Mutational series of a minibinder against a bacterial DUF3368 domain-containing protein

The target was a bacterial DUF3368 domain-containing protein.

Target sequence: MIAVSNTSPLNYLILIGDAHLLEKLYERVMIPQAVLTELQAEGAPASVQEWMANLPGWIEVREVPDPDPTLALDRGEQEAITLAQKVKAGVILLDERRGREAARSRGLMVVGTLGILEAAAEQGLIDLKASLARLQQTTFRAPAILLEEILERHARRKQE

Starting binder sequence: LLEQSAYEMFYDFFLADESDESYEERFAKLARFADLLEELVPERGEAVRAIVERYESGGDEESYLAAIRGIFKLAYDHPEDVRAFYEAAERLRQ

This is the structural model for those sequences.
Amino acid sequence: MIAVSNTSPLNYLILIGDAHLLEKLYERVMIPQAVLTELQAEGAPASVQEWMANLPGWIEVREVPDPDPTLALDRGEQEAITLAQKVKAGVILLDERRGREAARSRGLMVVGTLGILEAAAEQGLIDLKASLARLQQTTFRAPAILLEEILERHARRKQE
Amino acid sequence: LLEQSAYEMFYDFFLADESDESYEERFAKLARFADLLEELVPERGEAVRAIVERYESGGDEESYLAAIRGIFKLAYDHPEDVRAFYEAAERLRQ
Repeated sequence: MIAVSNTSPLNYLILIGDAHLLEKLYERVMIPQAVLTELQAEGAPASVQEWMANLPGWIEVREVPDPDPTLALDRGEQEAITLAQKVKAGVILLDERRGREAARSRGLMVVGTLGILEAAAEQGLIDLKASLARLQQTTFRAPAILLEEILERHARRKQE
Repeated sequence: LLEQSAYEMFYDFFLADESDESYEERFAKLARFADLLEELVPERGEAVRAIVERYESGGDEESYLAAIRGIFKLAYDHPEDVRAFYEAAERLRQ
């Protein structure tokens, strides 16, 4: 399936050393030009800038010159949602609530950073608890109950 | 993939920290979700309603989180109905 990523999921996966999971989980990974620009900006974390300086060949960067103007979102989200609709992406990767709601109203399947890690753990690609521990050391925030439920679902699947 | 998206939609709708809704209002949303789910899969909707009824009198965060944990467990135990959970939540969001 095709995945289109916004800035936040790619940023956090790079920060915790798990960006290569996207290649393993999805047949094609695309980002709009605005997302590339944001991740290369001097305001981005140094490790993210370094990672983006050697962009892997499996990331496709796409121009989105006329993003849907009815999206009252930042440019990266506008371009990501527009791109996902145009390529009929199987999933859009988004963490920000307003962007996620807008994508769902357009019929897109939405997964965030936590869902990517859970899917990777279900395939045996990572130690979920270890990856979540690294994520919690970043600026990424999630309610404790959500983290508990993700770990509980994973533990149950391993026993079954 | 649909399973992860369904759980994340539940997070957005029922667990977002930015909600200023009272717990009475949050329980009312869960009850409406149960009604919508019952239209799609009667046994799952009835089970969700039973969970809501069990906890709603508590009227606080602890009771609400207990109800949410029960609903998550129900969804996990019935992966064949995850699409119905997603569709019911979509109808509630609209």

All structures and binding effects described here were predicted by computation rather than measured.

The first design, D77N, showed essentially unchanged predicted binding relative to the starting binder. Asp77, in binder helix 4, had formed a salt bridge with target Arg156, whereas the neutral Asn77 made no persistent contact with the target. The ion pair therefore seemed to contribute little, and the starting binder remained the current lead.

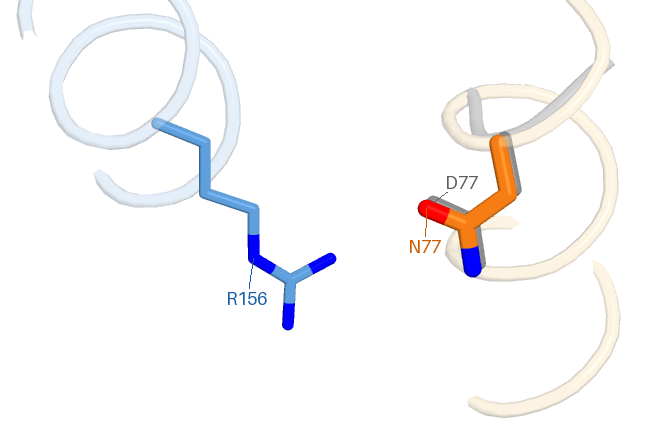
Close-up of D77N with target Arg156, showing the old side chain in gray, the new one in orange and the target residue in blue. Each close-up shows one of several predicted models, with close polar atoms joined by dashes; the description keeps to bonds found in a majority of the models.

For A16D, the prediction was an improvement. Ala16, in the binder loop after helix 1, had rested against target Arg97. Asp16 preserved that contact and added a salt bridge to the same arginine. The gain probably came from placing a carboxylate beside a positive charge that a methyl group could not complement. This design became the current lead.

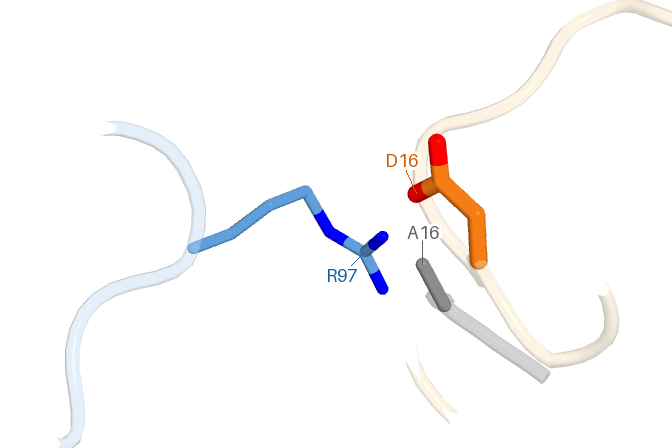
Close-up of A16D with target Arg97.

Variant E3A was predicted to preserve affinity. Glu3, in binder helix 1, had paired with target Arg157 but also lay near the negatively charged target Glu122. Ala3 had no lasting target contact. Removing an attraction together with a repulsion may have left little net effect, and the mutation was not retained.

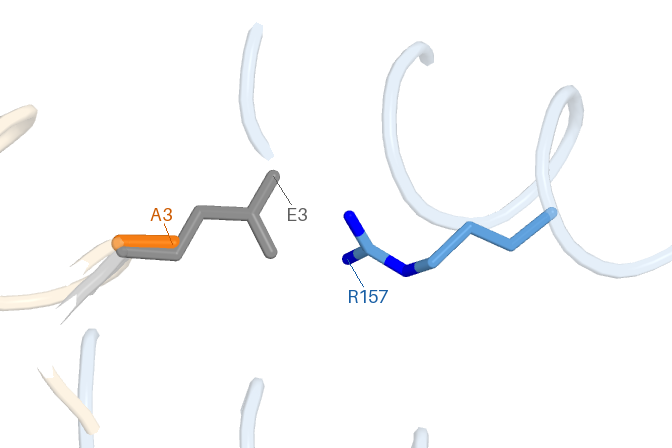
Close-up of E3A with target Arg157.

The D12E variant was expected to bind less tightly than the current lead. Asp12, in binder helix 1, had made a backbone hydrogen bond with target Arg97 and salt bridges with target Arg100 and Arg104. Glu12 kept the salt bridges and lay against Arg100, but lost the hydrogen bond and approached the like charge of target Glu101. Binder Arg93 also lost its contact with target Arg104. Because the charge was unchanged, the extra methylene group seemed to fit this site poorly. Asp12 was kept.

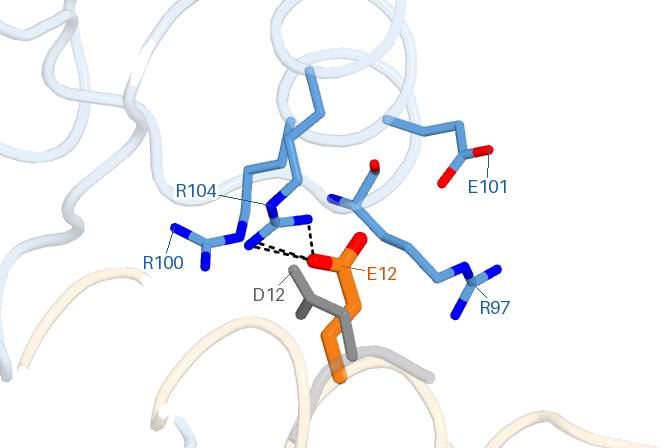
Close-up of D12E with target Arg97, Arg100, Glu101 and Arg104.

The Y76R variant showed much better predicted binding. Tyr76, in binder helix 4, had leaned on target Arg153 and Arg156. Arg76 instead lay along Glu149, Glu152 and Arg153 of the same target helix and formed a salt bridge with Glu149. Elsewhere, binder Phe72 gained contact with target Ile145, binder Arg93 paired with target Glu101, and binder Lys73 no longer sat near the positive charge of target Arg156. A long cationic side chain plausibly suited the acidic residues of this helix, although the accompanying adjustments may have contributed to the large gain. The design, now carrying A16D/Y76R, became the current lead.

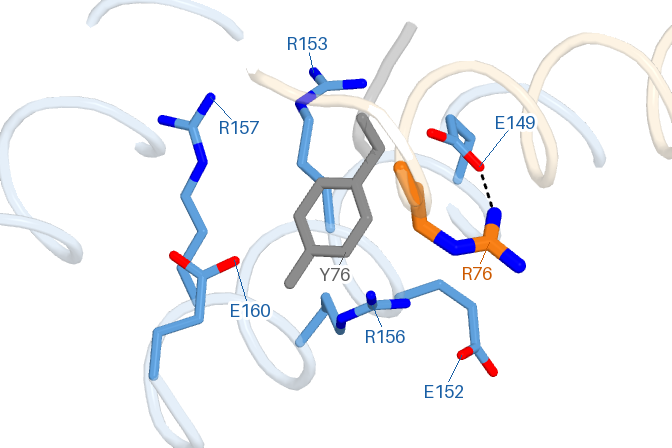
Close-up of Y76R with target residues including Glu149, Glu152, Arg153 and Arg156.

For S5A/Y7L, both in binder helix 1, the computed result was an improvement. Ala5 touched target Met109, as Ser5 had. Tyr7 had contacted target Arg153, whereas Leu7 also reached target Leu146, Glu149 and Ile150. In addition, binder Glu3 gained a backbone hydrogen bond with target Arg153, binder Gln4 met target Glu118 and binder Tyr11 met target Pro143, while binder Leu2 lost contact with target Met109. Leucine may have fitted the partly hydrophobic surface better than tyrosine, but neither mutation was examined alone, so the gain could not be assigned to either. Both were carried forward.

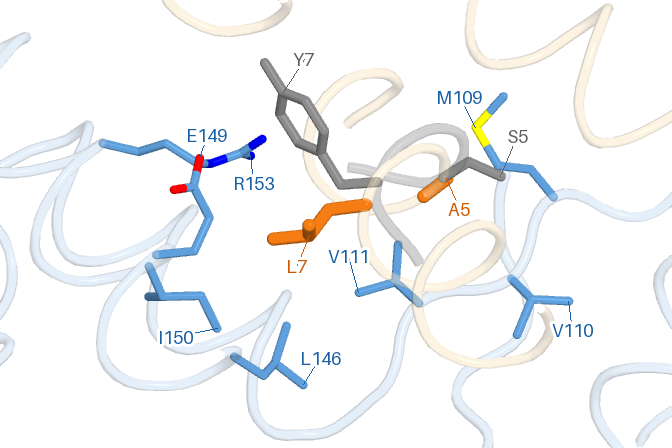
Close-up of S5A/Y7L with target residues including Met109, Leu146, Glu149, Ile150 and Arg153.

Variant Y11A was predicted to enhance affinity. Tyr11, in binder helix 1, had lain against target Pro143 and Leu146, and Ala11 retained only the Leu146 contact. No new interaction appeared, so the contacts did not explain the gain. One possibility was that a small side chain let the helix settle more comfortably than a bulky ring did. The mutation was incorporated into the current lead.

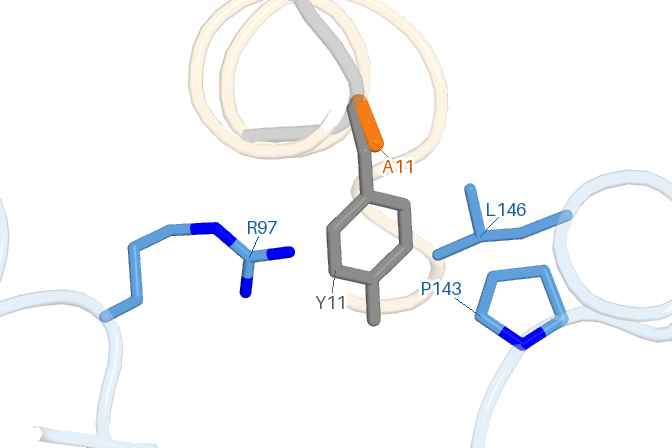
Close-up of Y11A with target Arg97, Pro143 and Leu146.

The E8Q variant was expected to bind about as well as the current lead. Glu8, in binder helix 1, had contacted target Arg100 and Val111, formed a salt bridge with Arg100 and hydrogen-bonded to the backbone of target Gly112 and Gly115. Gln8, similar in size but uncharged, kept only the packing against Arg100. The contacts gave no account of why these losses were tolerated. Glu8 stayed in place.

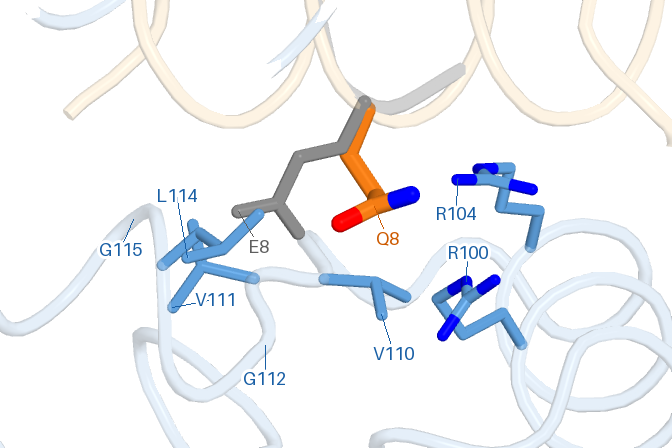
Close-up of E8Q with target residues including Arg100, Val111, Gly112 and Gly115.

The Q4N variant showed little change in modelled binding. Gln4, in binder helix 1, had sat against target Gly115 and Glu118. The shorter Asn4 still touched Gly115 and now hydrogen-bonded to Glu118, while binder Tyr86 gained contact with target Met109. Either amide appeared adequate at this site, and the current lead was unchanged.

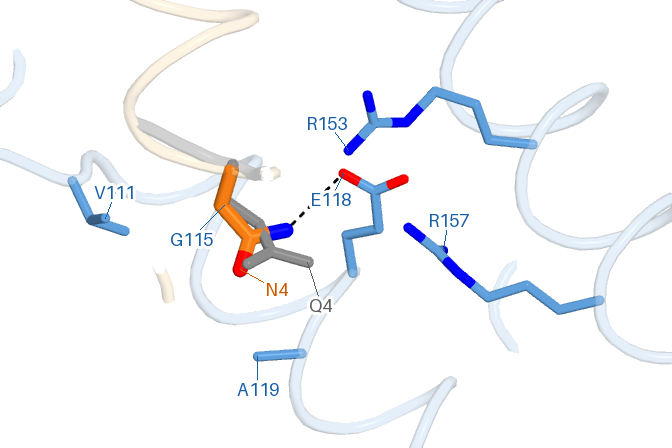
Close-up of Q4N with target residues including Gly115 and Glu118.

For L15I, the prediction was a neutral change. Leu15, at the end of binder helix 1, had contacted target Ile145, and Ile15 touched target Pro143 as well. This nonpolar patch seemed to accept either isomer, with no evident benefit from the added contact. Leu15 was retained.

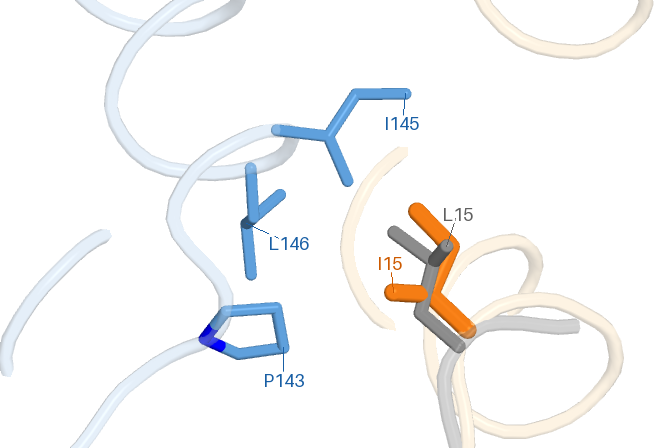
Close-up of L15I with target Pro143, Ile145 and Leu146.

Variant R76V was predicted to lower affinity. In the current lead, binder Arg76 extended along target Glu149, Glu152 and Arg153 and formed a salt bridge with Glu149. It also made a backbone hydrogen bond with target Arg156, despite the proximity of their like charges. Val76 contacted only Arg153 and Arg156, much as tyrosine had. Both uncharged residues thus missed the target glutamates and fared worse than arginine, which suggested that reach and positive charge mattered here. Arg76 was kept.

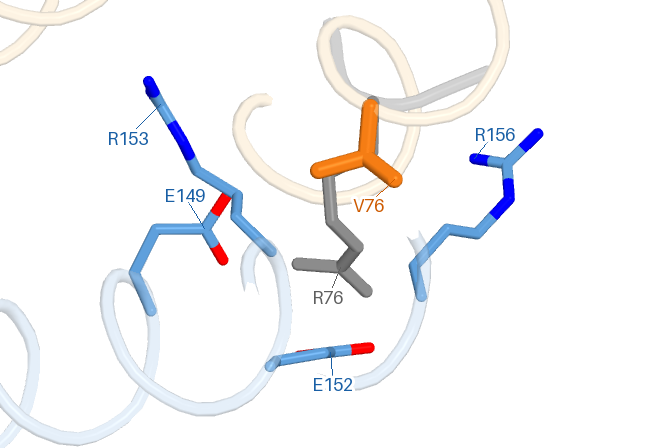
Close-up of R76V with target Glu149, Glu152, Arg153 and Arg156.

The E3S variant was expected to bind about as tightly as the current lead. Binder Glu3 had made a backbone hydrogen bond with target Arg153 and a salt bridge with target Arg157. Ser3 kept the backbone bond and added a further hydrogen bond to Arg153, but gave up the salt bridge. As with the earlier alanine, a negative charge appeared dispensable at this position. The mutation was not adopted.

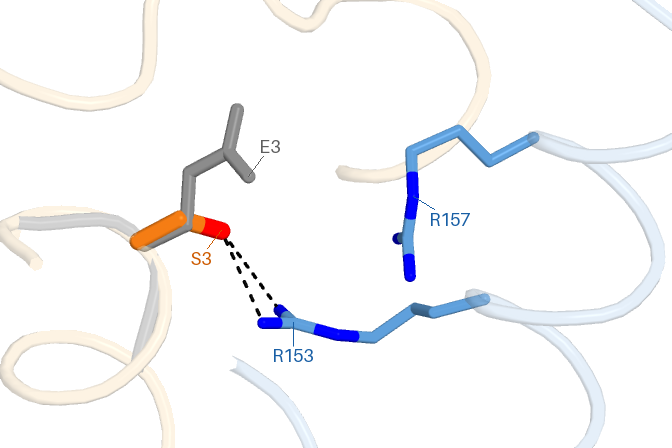
Close-up of E3S with target Arg153 and Arg157.

The A89G variant showed essentially the same predicted binding as the current lead. Neither alanine nor glycine at this position in binder helix 5 made sustained contact with the target. Glycine generally destabilizes helices, but any such cost was not apparent in the outcome. Ala89 was retained.

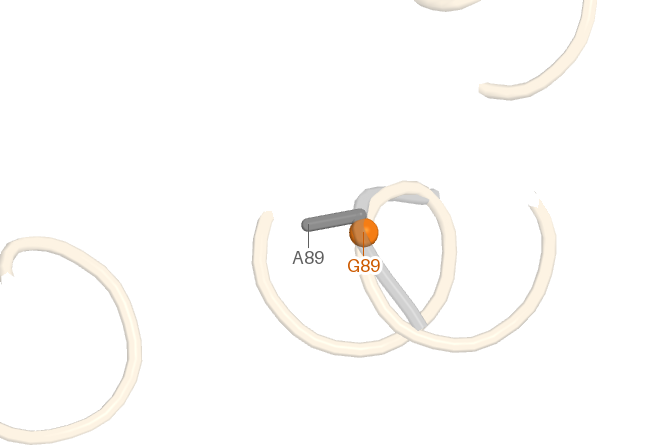
Close-up of A89G, with no target residue near enough to be drawn.

For E3A, now made in a lead that also carried S5A/Y7L/Y11A/Y76R, the computed result was again neutral. Binder Ala3 maintained the backbone hydrogen bond with target Arg153 but lost the glutamate's salt bridge to target Arg157. Binder Asp12 also lost a salt bridge with target Arg97. The similar behavior of glutamate, serine and alanine implied that the side chain at position 3 mattered little, and Glu3 remained.

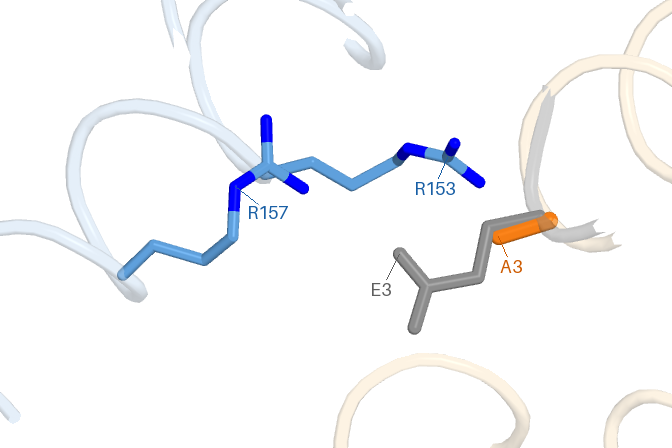
Close-up of E3A with target Arg153 and Arg157.

Variant D77T was predicted to preserve affinity. Binder Thr77 rested against target Arg156 in place of the salt bridge made by Asp77. The neighboring binder Arg76 lost its packing against target Glu149 but was also relieved of the nearby like charge of Arg156. These shifts may have offset one another, and, as with D77N, the ion pair at position 77 seemed unnecessary. The current lead was kept.

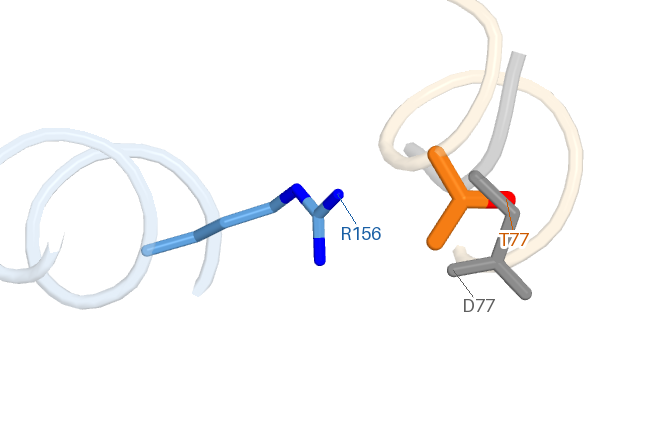
Close-up of D77T with target Arg156.

The best design overall carried S5A/Y7L/Y11A/A16D/Y76R. It was predicted to bind far better than the starting binder, and its interface was modelled with confidence.

Final binder sequence: LLEQAALEMFADFFLDDESDESYEERFAKLARFADLLEELVPERGEAVRAIVERYESGGDEESYLAAIRGIFKLARDHPEDVRAFYEAAERLRQ

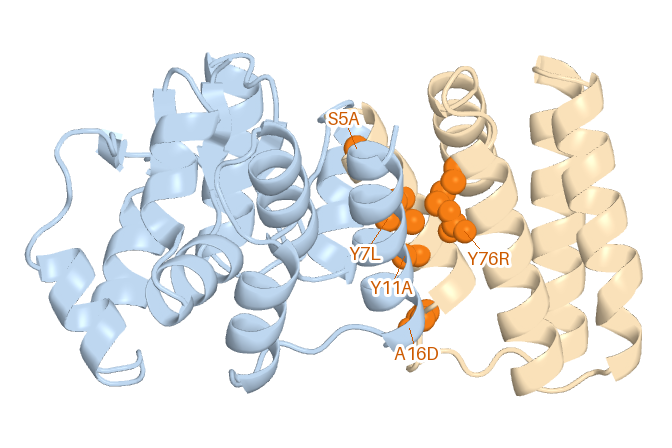
The whole final complex, with the target in pale blue, the binder in pale orange and the side chains that differ from the start as orange spheres.

Taken together, the predictions favored a binder that used helices 1 and 4 to complement the target's charged patches and cover its nonpolar surface. Opposite target Arg97, Arg100 and Arg104, they favored short acidic side chains, with aspartate preferred to glutamate at binder position 12 and to alanine at position 16. Opposite target Glu149 and Glu152, they favored a long, positively charged arginine at binder position 76, whose introduction gave the largest predicted gain. Around target Ile145, Leu146 and Ile150, the best design placed the nonpolar binder residues Leu7, Ala11, Leu15, Leu65, Ile68 and Phe72. Small alanine was preferred at binder position 11, while Ala5 and Leu7 were supported only as a pair.

Binder positions 3, 4, 8, 15, 77 and 89 tolerated the substitutions examined, so gaining or losing a modelled contact did not by itself imply a change in predicted affinity. The choices that the predictions argued against were a longer acid at binder position 12, near target Glu101, a bulky tyrosine at position 11, and an uncharged tyrosine or valine at position 76.